An aspartate, lying on a strand amid aromatic side chains, is the most distinctive residue of the site considered here. The site belongs to a DUF1579 domain-containing protein from Longimicrobium, and the binder is a helical miniprotein of 67 residues. All structures and binding effects described below are predicted by computation, and none has been measured.

The target sequence is: MSTETQALHPFLARMVGEWTYEFQSSGGPGEPPAQFTGTESIRHLGGPWITCEGRGANPDGSMGATLMTLGYDAGRNRVSGAYIGSMMAHQWLYDGEVNASGSLLELNSEGPSYTVDGAMAKYLDTIMFDGDDHRVMTSRFQDENGAWNEFMRVDYRRVS

The starting binder sequence is: MKREEFRELVEKLIKYAQRSPYLRVPSIEDMLRRYSTDDPELYRILRKELYKEFRKYFEERRKRRRR

Modelled complex:
């Protein structure tokens, strides 16, 4: 094999494990608050790559699935990857980096705009550790005026 | 469906997207496609209203957060 094998970046290695998340939603008018849970199984695929396989409920009660891939390219000091889900046709392509302290991973991507029909927008996903057993993922999109708007936060807690 | 009921659906979907890694704009569009029962004109109308509600939601959210 002529391809150079690269080690798994420490940040990505730290992500390996079994995770859960939960959140509470107020629901619509006349609906009681509901608790939602999901899981993410993160495994070392080999070389520099991890896979993050998620399961959880969609708003309509059906079960959703996601797959995120992340890999560190040491030659460029960048993290690359992709994010796909069973409920969407758009594949999110990541290019990102780990911060100097090694506590935060930022992932740039592009996808359909939340606010301008037919437009693509810039997105920023952030993965941050708050101790080894608590990991926070947030997502922001850049609107047509250049402002960043956070639209998602998920708190993952390690099971194993 | 009445416009009030549609607006409430959109607000519910936005709130779920805030906490769920599975719901993004393409997922909302797929749900609207199903809700419109394969009527392209209804889908187009609902899609336009969806983007209007998203703009309103994020504008109001920015006003409250002092960004």
């Amino acid at each position: 094999m002529s391809t150079e094998t690269q080690a798994l970046h420490p940040f990505l290695a730290r992500m390996v494990g079994e995770w859960t998340y939960e959140f509470q939603s107020s629901g619509g008018p006349g609906e009681p608050p509901a608790q939602f849970t999901g899981t993410e199984s993160i495994r070392h695929l080999g070389g520099p790559w991890i896979t993050c396989e998620g399961r959880g409920a969609n708003p309509d009660g059906s079960m959703g699935a996601t797959l995120m891939t992340l890999g560190y390219d040491a030659g460029r000091n960048r993290v690359s990857g992709a994010y796909i889900g069973s409920m969407m046709a758009h594949q999110w392509l990541y290019d990102g980096e780990v911060n100097a302290s090694g506590s935060l991973l930022e992932l740039n991507s592009e996808g359909p705009s939340y606010t301008v029909d037919g437009a693509m927008a810039k997105y920023l996903d952030t993965i941050m550790f708050d101790g080894d057993d608590h990991r926070v993922m947030t997502s922001r999109f850049q609107d047509e005026n250049g402002a960043w708007n956070e639209f998602m936060r998920v708190d993952y807690r390690r099971v194993s | 469906m009445k416009r009030e009921e549609f607006r409430e659906l959109v607000e519910k979907l936005i709130k779920y997207a805030q906490r769920s890694p599975y719901l993004r704009v393409p997922s909302i569009e797929d749900m609207l496609r199903r809700y419109s029962t394969d009527d392209p004109e209804l889908y187009r109308i609902l899609r336009k209203e969806l983007y209007k509600e998203f703009r309103k939601y994020f504008e109001e959210r920015r006003k409250r957060r002092r960004r």

That aspartate, target D125, forms a salt bridge with binder R24, in the loop joining helices 1 and 2. Helix 3 runs along the target loop around Y114. Each variant is made from the template, the best design so far, and compared with it.

Mutating L to E at position 23 gives a predicted affinity far below the template's. Binder L23, in the loop, rests against target P59, whereas the glutamate variant yields no reliable binding arrangement. A carboxylate is probably a poor partner for the nonpolar proline ring.

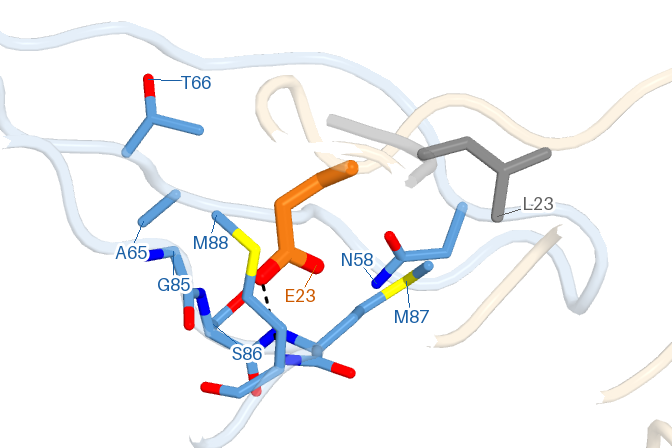
L to E at position 23 is shown near target N58, T66 and M87, with the old side chain gray, the new one orange and target residues blue. Here and below, any dashes link polar atoms that lie close in one sampled model; the text follows the consensus of the predictions, so the two can differ.

The computed effect of F to Y at position 58 is about neutral. On helix 3, binder F58 lies against target Y114, F141, N149 and F151, and tyrosine keeps all of these but Y114. The hydroxyl seems tolerated without offering a gain, so phenylalanine stays.

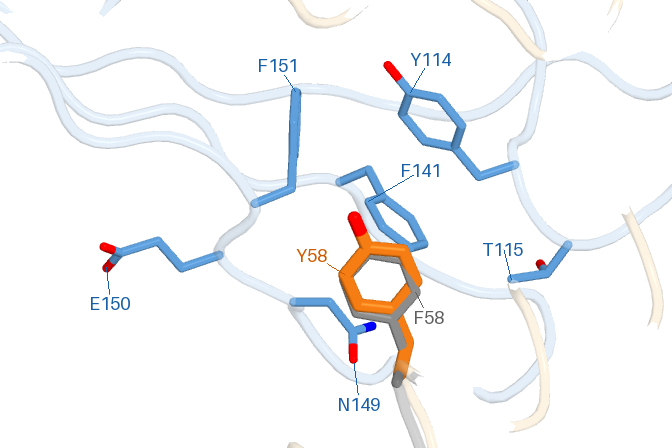
F to Y at position 58 is shown with target Y114, F141, N149 and F151.

For P to W at position 21 with R to F at position 47, the prediction is much weaker binding. Binder P21, in the loop, touches target Y21 and V154 and hydrogen-bonds to Y83 through its backbone, while R47 on helix 3 pairs with target D117. No dependable complex emerges. Crowding by tryptophan or loss of the salt bridge could each be responsible.

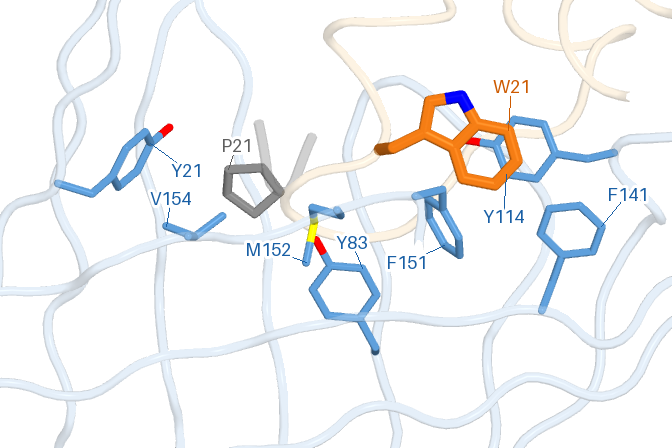
P to W at position 21, overlaid on the earlier design's pose, is shown with target Y21, Y83 and V154.

The modeled complex suggests that Q to R at position 18, together with Y to F at position 22, tightens binding. Binder Q18 on helix 1 shares a backbone hydrogen bond with target R153, whereas R18 only grazes target F23 and S25 to G27. In the loop, F22 gives up the tyrosine's hydrogen bonds to the backbone of target R55 and G56 but stays against G56, T66 and M87. The binder shifts, and its K15 and R19 form salt bridges with target E31. Neither mutation can be credited alone, and both enter the template.

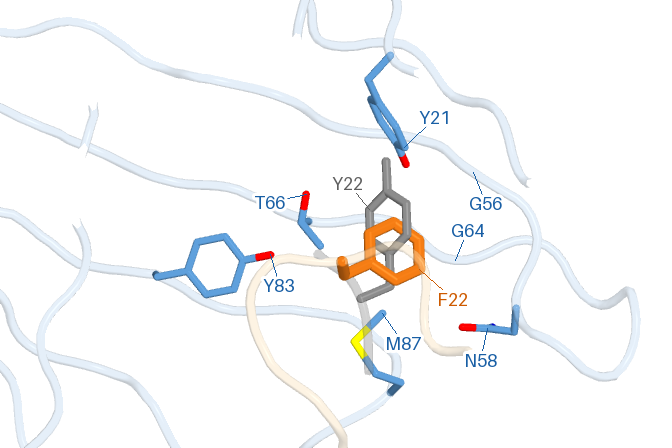
Y to F at position 22 is shown with target G56, G64, T66 and M87.

The predicted verdict on F to L at position 58 is sharply reduced binding. The contacts of binder F58 with target Y114, F141, N149 and F151 give way to an uncertain placement of the whole binder. Since tyrosine is tolerated, this largely aromatic patch appears to need a broad, flat ring, and hydrophobicity alone seems insufficient.

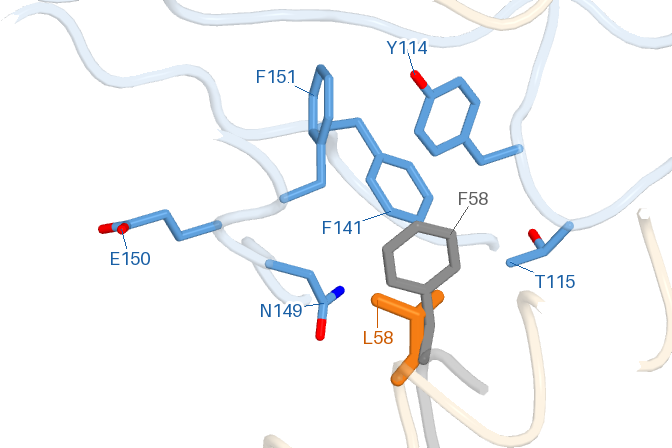
F to L at position 58 is shown with target Y114, F141 and F151.

When L to F at position 23 and E to L at position 29 are modeled together, the complex is stabilized. In the template's shifted pose, binder L23 lies against target Y83 and M137, with backbone hydrogen bonds to Y83 and S139. The binder now moves again: its F23 meets target P59, as does its L13, and its Y16 reaches target F23 and F36, while the K15 and R19 salt bridges disappear. Position 29, on helix 2, makes no lasting contact in either form. An aromatic ring against proline is a plausible source of the gain, though it is not tested alone. Both mutations are carried forward.

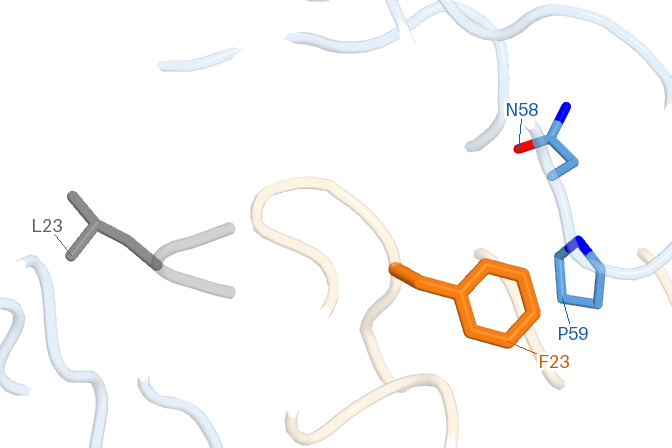
L to F at position 23 is shown with target N58 and P59, the old binder overlaid on the new pose.

Mutating D to I at position 30 raises predicted affinity above the template's. Binder D30 on helix 2 hardly reaches target M87, whereas isoleucine settles against it. Binder S27 also gains a backbone-to-backbone hydrogen bond with M87, although F22 loses touch with that residue. A hydrocarbon side chain presumably suits the methionine better than a charge does, and I30 joins the template.

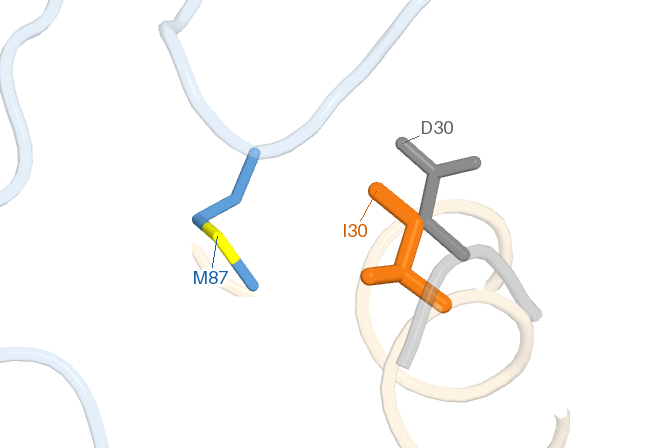
D to I at position 30 is shown with target M87.

The computed effect of R to F at position 24 with R to K at position 61 is strongly detrimental. Binder R24 lies among target Y83, M88, W92 and F151, pairs with D125 and hydrogen-bonds to S139. R61, on helix 3, bonds to the backbone of target E150. The variant finds no credible pose. Phenylalanine cannot replace the polar bonds of R24, but the lysine may contribute as well.

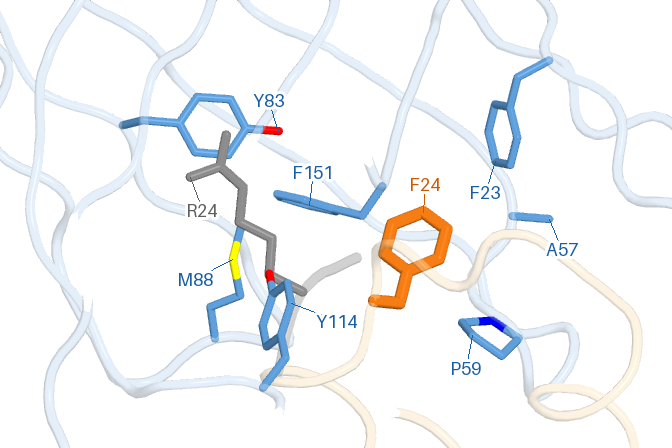
R to F at position 24 is shown with target Y83, M88 and F151.

For R to K at position 19 with F to L at position 54, the prediction is far poorer binding. On helix 1, binder R19 touches target F23, whereas lysine touches A34. On helix 3, L54 keeps the phenylalanine's contact with target Y114. The pose shifts and binder Y16 loses target F23, A57 and N58, suggesting that helix 1 is less well seated, although either mutation could be the cause.

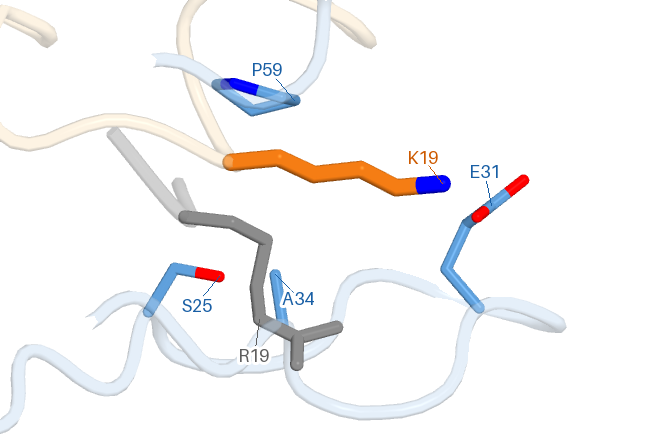
R to K at position 19 is shown with target S25, E31 and A34, the old binder overlaid on the new pose.

The modeled complex suggests that F to L at position 54, combined with F to V at position 58, greatly loosens binding. Binder L54 again touches target Y114, but V58 reaches only T115 and F141, losing Y114, N149 and F151. The binder moves, and its Y16 parts from target F23, F36 and A57. This fits the apparent need for a ring at 58, while leaving the share of L54 unresolved.

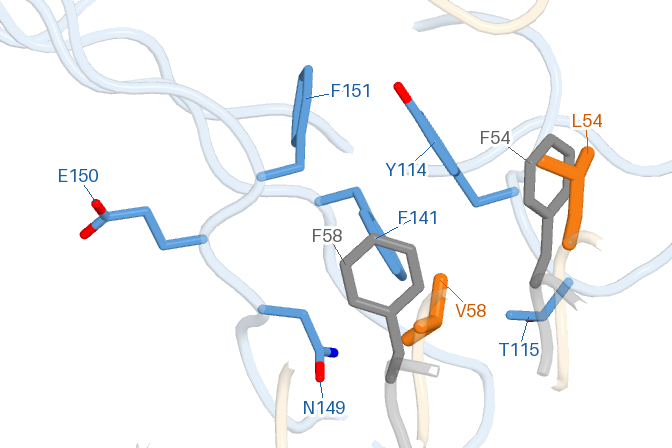
F to V at position 58 and F to L at position 54 are shown with target Y114, T115, F141 and F151.

The predicted verdict on F to Y at position 23 is reduced binding. Tyrosine keeps the contact with target P59 and adds N58. Elsewhere, binder F22 gains neighbors, but P21 loses target Y156 and R61 loses its bond to E150. The contacts offer no clear explanation, although the glutamate result also hints that polar groups are unwelcome here.

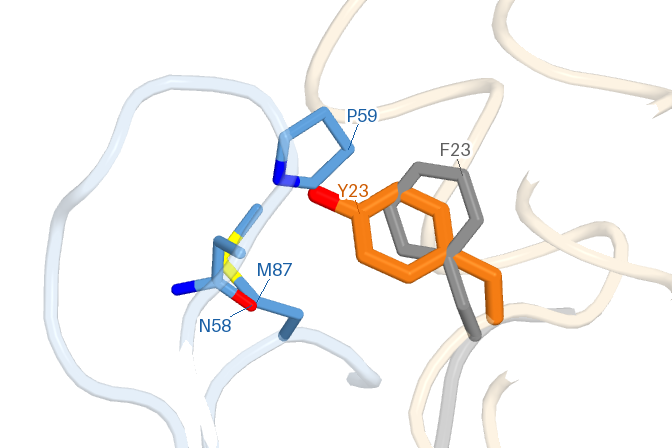
F to Y at position 23 is shown with target N58, P59 and M87.

When S to A at position 20 is modeled, the complex is destabilized. Binder S20, in the loop, only brushes target M152 and V154, and alanine only brushes S25. Yet the pose changes, and binder Y16 loses target F23, A57 and N58. The serine may matter more for the loop's shape than for direct contact.

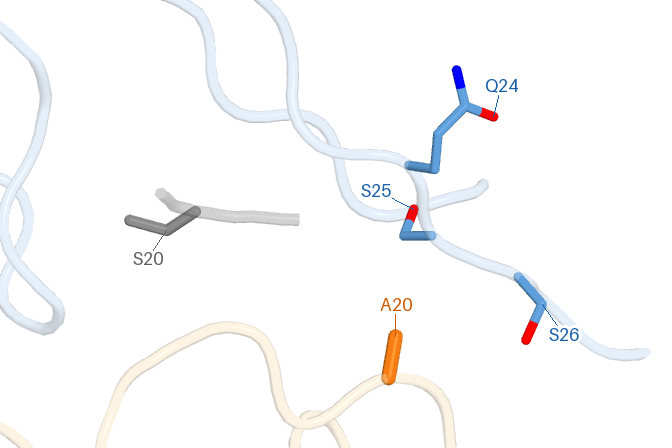
S to A at position 20 is shown with target Q24, S25 and S26, the old binder overlaid on the new pose.

Mutating S to L at position 27 leaves predicted affinity far short of the template's. Binder S27 on helix 2 sits against target M87 and hydrogen-bonds to its backbone through both main chain and side chain. With leucine, no convincing complex forms. So close an approach probably requires a small residue with a hydroxyl, even though the same methionine accepts isoleucine at 30.

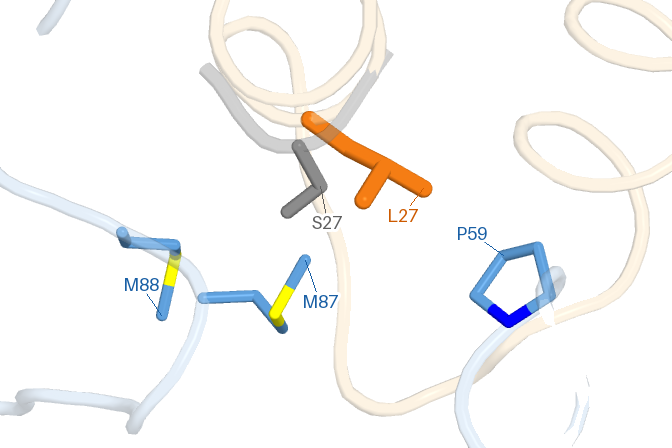
S to L at position 27 is shown with target P59, M87 and M88.

The computed effect of S to L at position 20 with R to Y at position 47 is severely unfavorable. The light contacts of binder S20 and the salt bridge from R47 to target D117 give way to an unresolved pose. Alanine already suggests that position 20 is sensitive, and R47 is never changed alone, so the value of its salt bridge remains uncertain.

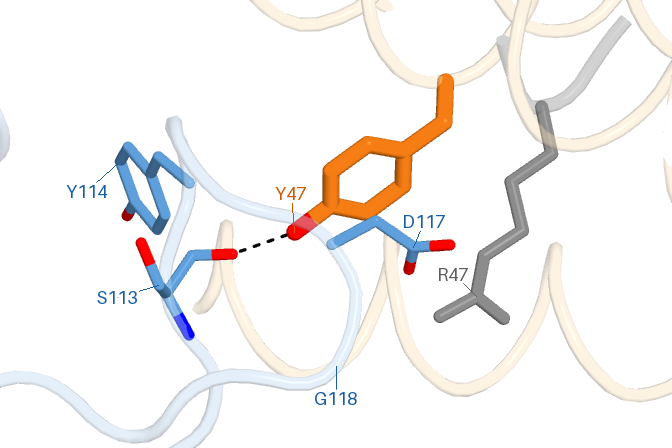
R to Y at position 47 is shown with target S113, Y114 and D117.

For R to L at position 24, the prediction is much weaker binding. The binder can no longer be placed reliably, and here the loss traces to R24 alone. Arginine likely suits this pocket because it can lie against the aromatic walls while delivering a charge to target D125 and a hydrogen bond to S139. Neither leucine nor phenylalanine can do both.

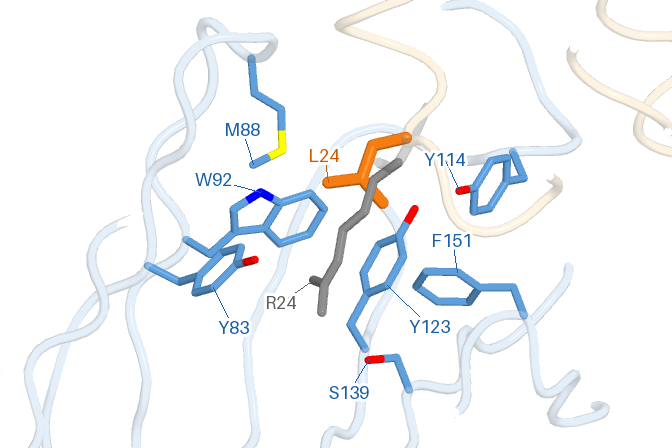
R to L at position 24 is shown with target Y83, M88, W92 and S139.

The modeled complex suggests that V to G at position 25, with Y to L at position 51, markedly loosens binding. Binder V25 on helix 2 touches target P112 and Y114, and Y51 on helix 3 covers Y114 to D117 while bonding to the backbone of S113. The variant has no well-defined pose. Both mutations remove surface facing the same target loop, and glycine may also weaken the helix, but their effects cannot be separated.

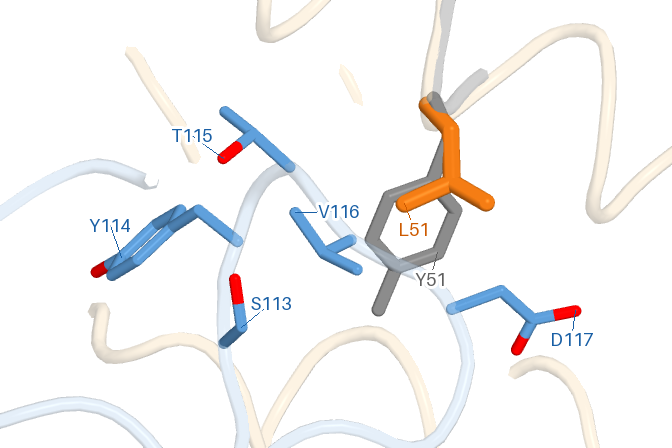
Y to L at position 51 is shown with target S113 through D117.

The best design overall is the template established by D to I at position 30. It also carries Q to R at 18, Y to F at 22, L to F at 23 and E to L at 29. Its interface is modeled with confidence, and it is predicted to bind far better than the starting design.

Its sequence is: MKREEFRELVEKLIKYARRSPFFRVPSILIMLRRYSTDDPELYRILRKELYKEFRKYFEERRKRRRR

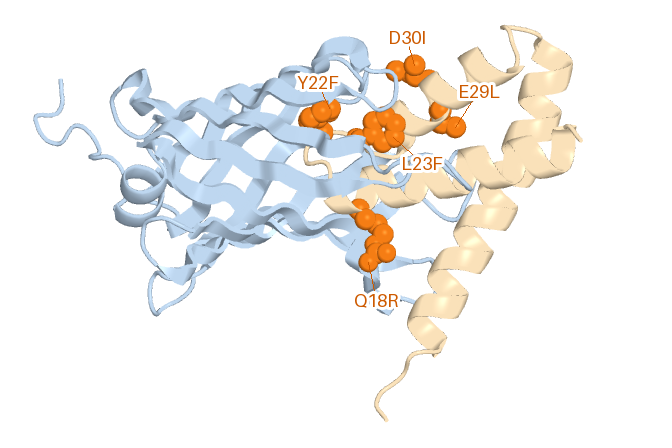
The final complex is shown with the target pale blue, the binder pale orange and the side chains that differ from the start as orange spheres.

The predictions favor a binder that places arginine at 24 against target D125 and an aromatic ring, phenylalanine or tyrosine, at 58 against target F141 and F151. They also favor phenylalanine at 23 on target P59, isoleucine at 30 on target M87, and serine at 20 and 27. Binder Y16 spans target F23, F36 and P59, and its contacts erode in several poorer variants. Binder R19, P21, V25, R47, Y51, F54 and R61 are reasonably retained, and R18, F22 and L29 adopted, though all are tested only in combination. The changes to avoid, on this computed evidence, are a nonpolar residue at 24, an aliphatic one at 58, a charge or hydroxyl at 23, and bulk at 27.